A tryptophan sits on a loop of the target, a bacterial phosphoesterase (the sequence may be a single domain of it), next to a phenylalanine and near several histidines. This site was the docking surface for an 87-residue helical minibinder. All structures and binding effects described here were computed, and none was measured.

Target sequence: MKIGILSDSHDHRENIRKAVDFFNTERVEQVIHAGDFVAPFVWDEFKKLKAPMVAVFGNNDGERMGLLNKFKSIYQAPLEREFGGKKFVILHEPHNLDSIIAGGLFDYVIYGHLHKIDVRRGKVTVINPGEVCGWFNGKNTVVTLETETNEVTVHEL

Starting binder sequence: SEEEEYRVSMEARDNLVKFMEKYKGNDDEEEVRREYRKEVKKAPRKLRRLMRYFYSEFYHNAKFQGGLDKVIKVFRDMVEHLKKALQ

Here is the predicted structure of the unmutated complex.
Amino acid sequence: MKIGILSDSHDHRENIRKAVDFFNTERVEQVIHAGDFVAPFVWDEFKKLKAPMVAVFGNNDGERMGLLNKFKSIYQAPLEREFGGKKFVILHEPHNLDSIIAGGLFDYVIYGHLHKIDVRRGKVTVINPGEVCGWFNGKNTVVTLETETNEVTVHEL
Amino acid sequence: SEEEEYRVSMEARDNLVKFMEKYKGNDDEEEVRREYRKEVKKAPRKLRRLMRYFYSEFYHNAKFQGGLDKVIKVFRDMVEHLKKALQ
């Protein structure tokens, strides 16, 4: 299963549009957003995704009712899901990250918040896709994951 | 309306940035917080919730994202981006 992963888009409409276009071109089958959208109006860009998106709220997502009304599949972290026969846990803030990894209950741990790319392969694969917005680190990225091969690729937008 | 959501988000951030640029030399965080609460009360009611959210996240980000000056610049860039969308 080919999965698109992004985080920390922070109202950057142009970079969100680039991410959406990229995921559509790559024909990802599922999108995961690890939080920090921030305003509900970015739905205008995200609604152009061809694949379904599941998300968690980030620490900057203060318009929770507005976001929920637009996105519908946005939840309080931690969020556990199964995609392509693999077990995922989705965080925003990396609370208890080392303990979650050591527990070995998930195939993939996805998180955001730090705006830093983190890809660690192992029995548990850890993914922070970096930031879509590019404002904090000057580098805007997304990730694609193939669950059948465990191939994780970072894409600069 | 979607245009209203843009204006609310842009204005709440703009108010915070202007406040922080005015108070950036003040090391008394409790005084700055008290003065910001006054700014929130002066603002239109529709902005107040976002102004409070952005304030708390501003200092959170400053602690691990390179200090107050960097976060002021980032929020200013966010405001400029949103202003272009309204033009």

In the starting model, the binder's helix 4 lay against that aromatic pair, target W135 and F136. Helix 3 ran along target N59, N60, G62, E63 and H113, while helix 1 met target D11, R13 and F41. Every swap below is in the binder, and each mutant was compared with the current lead, the best design up to that point.

## Mutant 1: position 5

E5->D was predicted to improve binding. The glutamate, in helix 1, had only grazed target P40, F41 and K70, and the shorter aspartate kept no lasting contact. Elsewhere, binder Q65 settled against target H115, while binder H60 lost its hold on target H113. These shifts offered no clear explanation for the gain. The mutant became the current lead.

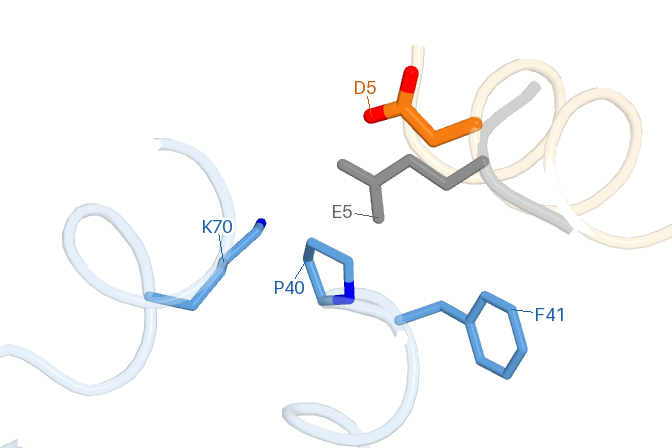
E5->D near target P40, F41 and K70, with the old side chain in gray, the new one in orange and target residues in blue. These views use one predicted model apiece and draw its polar contacts as dashes; a bond that most other predictions lack is treated as absent in the text.

## Mutant 2: positions 61, 64 and 78

With N61->R + F64->Y + M78->L, computed binding went down sharply, and the binder could not be placed reliably. In helix 3, N61 had hydrogen-bonded to target N60 and F64 had brushed target H113. In helix 4, M78 had nestled against target H10, W135 and F136. A long cation might have crowded the loops, or branched leucine might have fitted worse than flexible methionine, but no single swap could be blamed. The lead was unchanged.

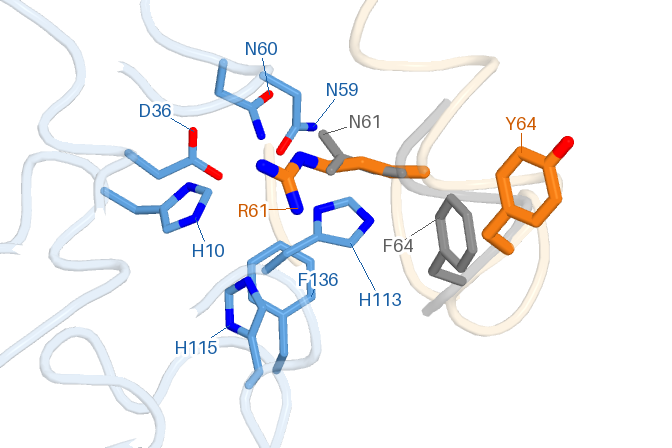
N61->R + F64->Y laid onto the earlier pose, with target residues including N59, N60, H113 and F136.

## Mutant 3: positions 50 and 77

L50->F + D77->Y was predicted to be strongly deleterious and yielded no trustworthy complex. L50, in helix 3, had rested on target E63, and D77, in helix 4, had skimmed target W135. Both swaps introduced large rings, so crowding was plausible at either position. Neither was kept.

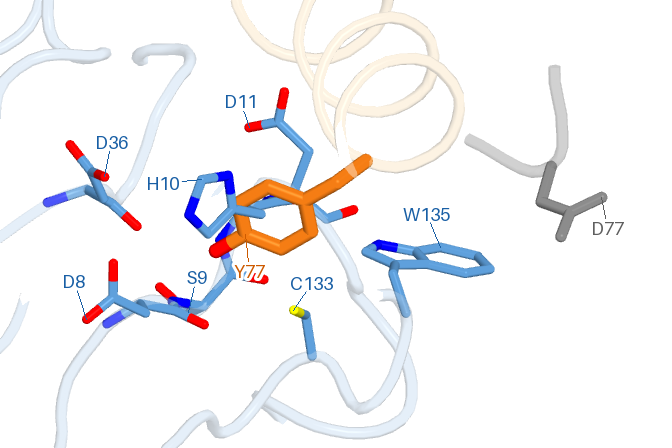
D77->Y laid onto the earlier pose, with target residues including H10, D11 and W135.

## Mutant 4: positions 49, 64 and 65

R49->L + F64->K + Q65->N was predicted to impair binding severely, leaving the docking uncertain. R49, in helix 3, had hydrogen-bonded to the backbone of target G62, which a leucine side chain cannot do. F64 had lightly touched target H113. The loop residue Q65 had bonded to the H113 backbone and leaned on target H115 and F136. With all three changed together, the cause stayed open, and the lead stood.

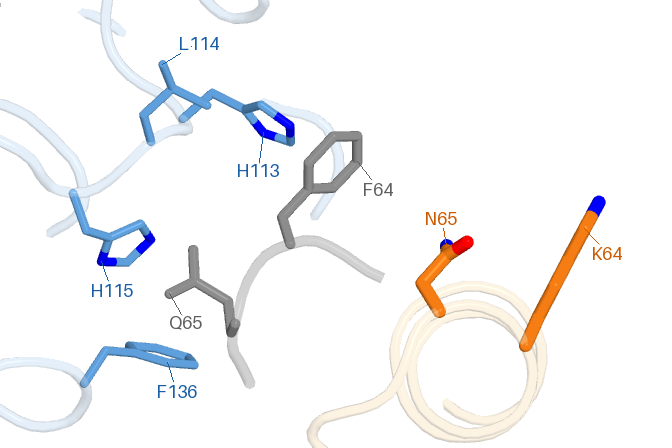
Q65->N + F64->K laid onto the earlier pose, beside target H113, L114, H115 and F136.

## Mutant 5: position 13

Computed binding went down steeply with R13->A, and no dependable binding mode remained. The binder's R13, in helix 1, had formed a salt bridge with target D11. Alanine has neither the charge nor the reach for this, which suggested that the pair anchored the helix. The arginine stayed.

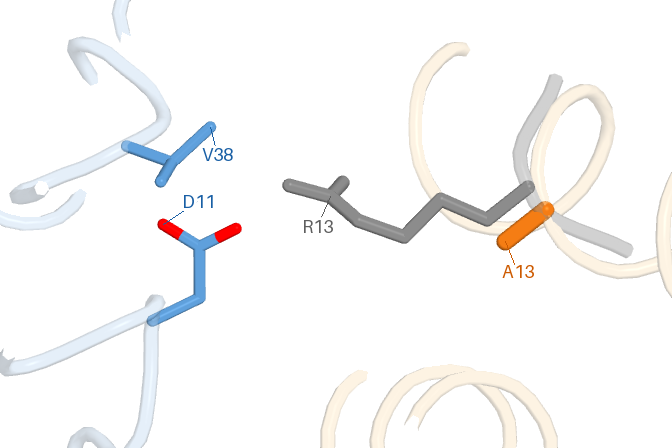
R13->A laid onto the earlier pose, near target D11 and V38.

## Mutant 6: position 74

V74->H was predicted to be highly deleterious, with no credible placement of the binder. The valine, in helix 4, had fitted against both target W135 and F136. A larger, polar imidazole probably suited this hydrophobic spot poorly. The swap was dropped.

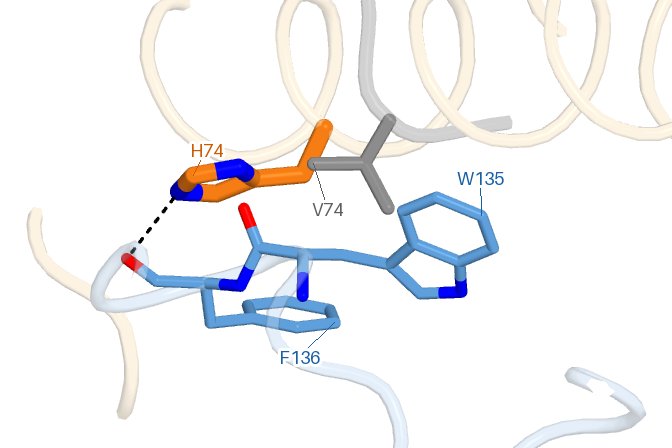
V74->H beside target W135 and F136.

## Mutant 7: positions 57 and 60

E57->T + H60->F, both in helix 3, was predicted to be roughly neutral. E57 had hydrogen-bonded to target N59 and lain against N59 and N60; threonine still touched N59 but bonded to N60. H60 had only skirted target N59, E93 and H113, whereas phenylalanine sat against H113 and L114. Helix 1 picked up contacts with target R13 and F41, but binder E2 lost its salt bridge to target K70 and binder Q65 left target H115. Gains and losses may have cancelled, and the lead was retained.

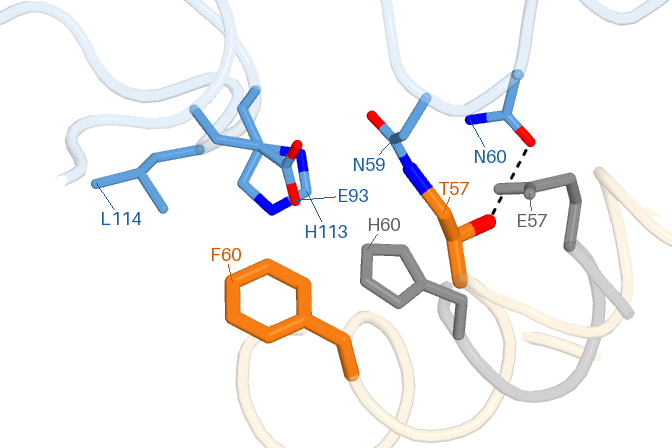
E57->T + H60->F among target N59, N60, E93, H113 and L114.

## Mutant 8: positions 5, 9 and 65

Computed binding went up with D5->E + S9->H + Q65->N. The restored glutamate now lay against target F41 and hydrogen-bonded to its backbone. One helical turn along, S9 had hardly reached target A39, F41 and E63, but histidine covered the first two and bonded to E63. N65 kept the contact with target F136 while giving up H113 and H115. Nearby, binder N61 gained F136 as binder M78 lost it, along with target H10.

Histidine, with a flat ring and polar nitrogens, seemed well matched to this mixed patch, though its share of the gain was not isolated. The result also showed that N65, part of mutant 4, was tolerable in this setting. All three swaps entered the current lead.

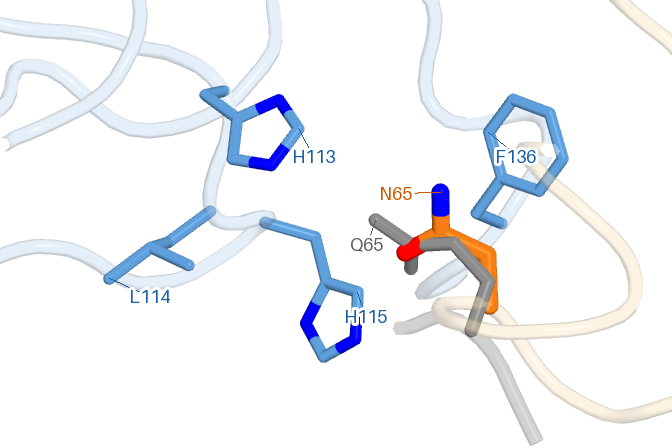
Q65->N beside target H113, L114, H115 and F136.

## Mutant 9: position 61

N61->G was predicted to impair binding. The asparagine had touched target F136, whereas glycine made no persistent contact. Binder Y53 also lost a hydrogen bond to the backbone of target G62, and new contacts from binder H9 and E57 did not compensate. Glycine may additionally have loosened helix 3. The swap was not adopted.

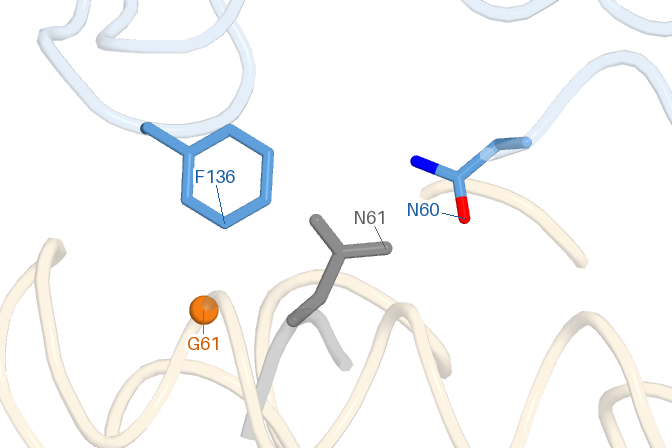
N61->G near target N60 and F136.

## Mutant 10: position 78

M78->Y was predicted to be very deleterious, and the complex could no longer be modelled with confidence. The methionine had lain against target W135. A rigid, bulky phenol probably could not occupy the space used by a pliable chain. Methionine was kept.

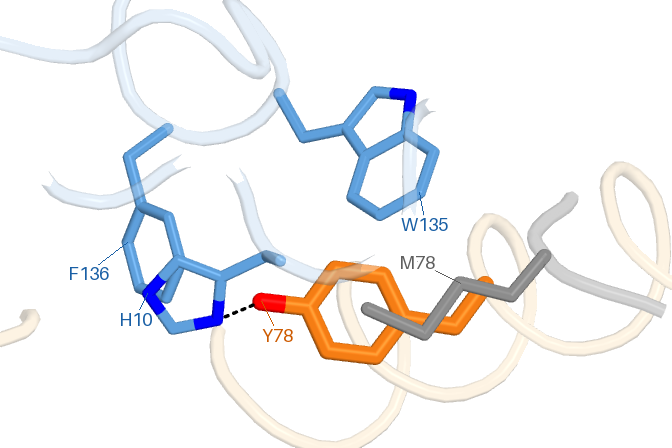
M78->Y with target H10, W135 and F136.

## Mutant 11: position 61

Computed binding went down with N61->I. Isoleucine preserved the contact with target F136, and helix 1 even gained contacts with target V38, F41 and E63. As with glycine, however, binder Y53 lost its bond to target G62. Touching F136 was apparently not enough, and a modest polar side chain may better suit a position near target N59 and N60. Asparagine remained.

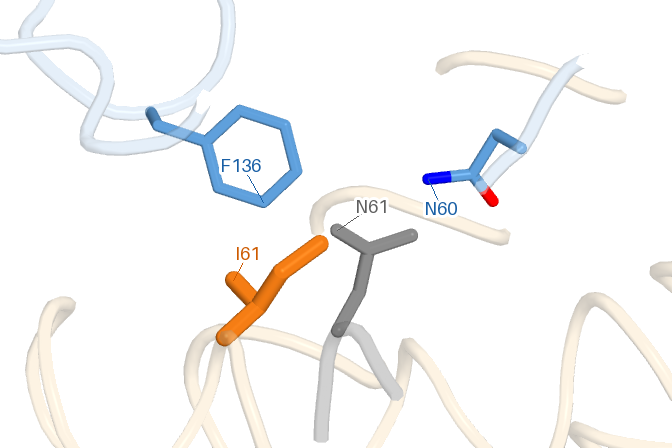
N61->I near target N60 and F136.

## Mutant 12: position 85

A85->D was predicted to impair binding. The alanine, near the end of helix 4, had scarcely met target R13, and aspartate formed a salt bridge with it. Binder M78 regained target F136, but binder D77 lost target W135. The new bridge may have been worth little, since acids are unfavorable near a helix's C-terminus and exposed ion pairs compete with water. The lead stood.

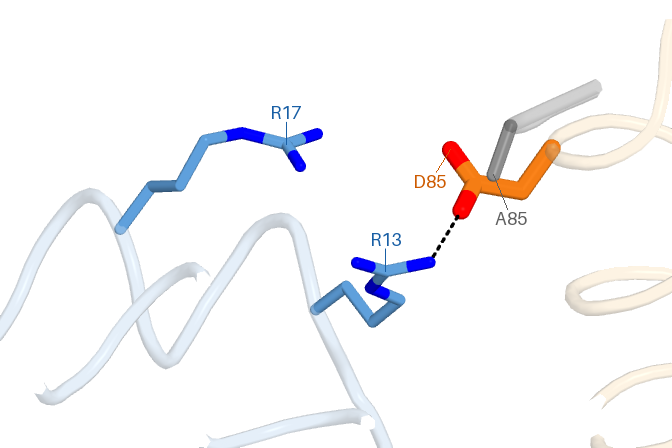
A85->D near target R13 and R17.

## Mutant 13: position 5

With E5->Y, computed binding went down a long way. Tyrosine still lay against target F41 but lacked the hydrogen bond to its backbone, and binder H81 lost contact with target H12. The missing bond was an unconvincing explanation, because aspartate had done well without it. The ring's bulk or the lost negative charge seemed likelier causes. E5 stayed.

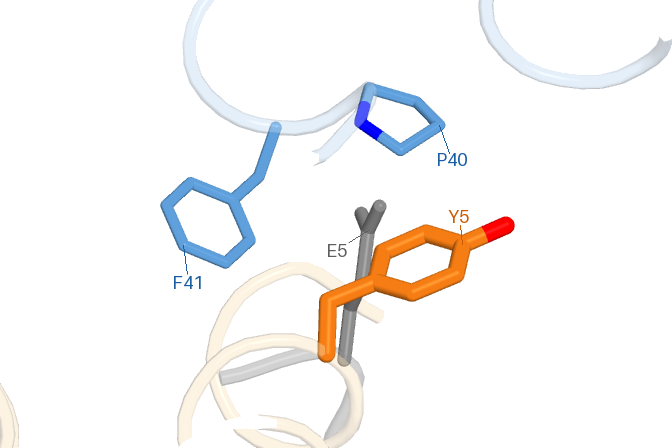
E5->Y beside target P40 and F41.

## Mutant 14: position 81

H81->Y was predicted to be beneficial. The histidine, in helix 4, had rested against target H12 and W135 and hydrogen-bonded to the backbone of target R13. Tyrosine kept all of this and also bonded to the backbone of target E14. Its longer reach probably let the hydroxyl engage the start of that target helix while the ring stayed on W135. Contacts along helix 3 shifted too, with binder H60 bonding to target E93 and binder N61 trading target F136 for a bond to N59. This became the current lead.

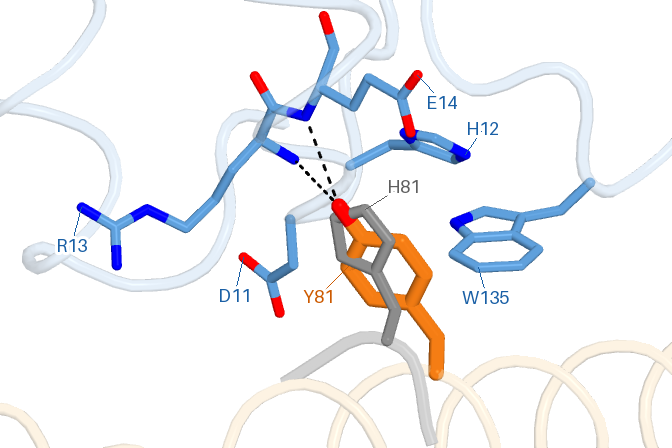
H81->Y with target D11, H12, R13, E14 and W135.

## Mutant 15: positions 2 and 6

E2->T + Y6->E, both in helix 1, was predicted to improve binding. E2 had paired with target R13 but sat close to the like-charged target D44; neutral threonine hydrogen-bonded to D44 instead. Y6 had bonded to target R13 and leaned on R13 and F41, while glutamate formed a salt bridge with R13 and still touched F41. Binder E5 lost its backbone bond to F41 but also moved away from the like charge of target E63. Better charge matching was the likely benefit, although the swaps were not tested separately. Both were kept.

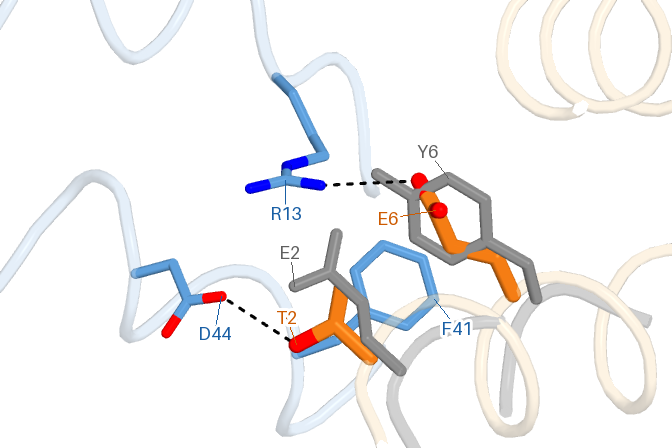
Y6->E + E2->T with target R13, F41 and D44.

## What the predictions favor

Mutant 15 was the best design overall, with a confidently modelled interface and far better predicted binding than the start. Its net changes were E2->T + Y6->E + S9->H + Q65->N + H81->Y.

Final binder sequence: STEEEERVHMEARDNLVKFMEKYKGNDDEEEVRREYRKEVKKAPRKLRRLMRYFYSEFYHNAKFNGGLDKVIKVFRDMVEYLKKALQ

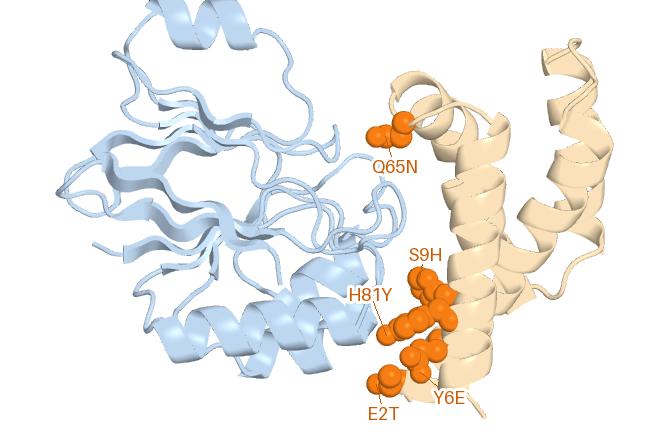
The final complex, with the target in pale blue, the binder in pale orange and side chains that differ from the start as orange spheres.

Around target W135 and F136, the predictions favored a compact hydrophobic residue at binder position 74, a flexible methionine at 78, and a tyrosine at 81 that also reached the target backbone. On helix 1, they favored arginine at 13 opposite target D11. With less certainty, because the swaps came in groups, they favored an acid at 6 facing target R13, a neutral polar residue at 2 beside target D44, and histidine at 9 between target F41 and E63. On helix 3, asparagine at 61 outperformed glycine and isoleucine, while 57 and 60 tolerated a joint change.

The computed results argued against stripping the arginine from binder position 13, placing histidine at 74 or tyrosine at 5 or 78, and adding aspartate at 85, even though it made a salt bridge.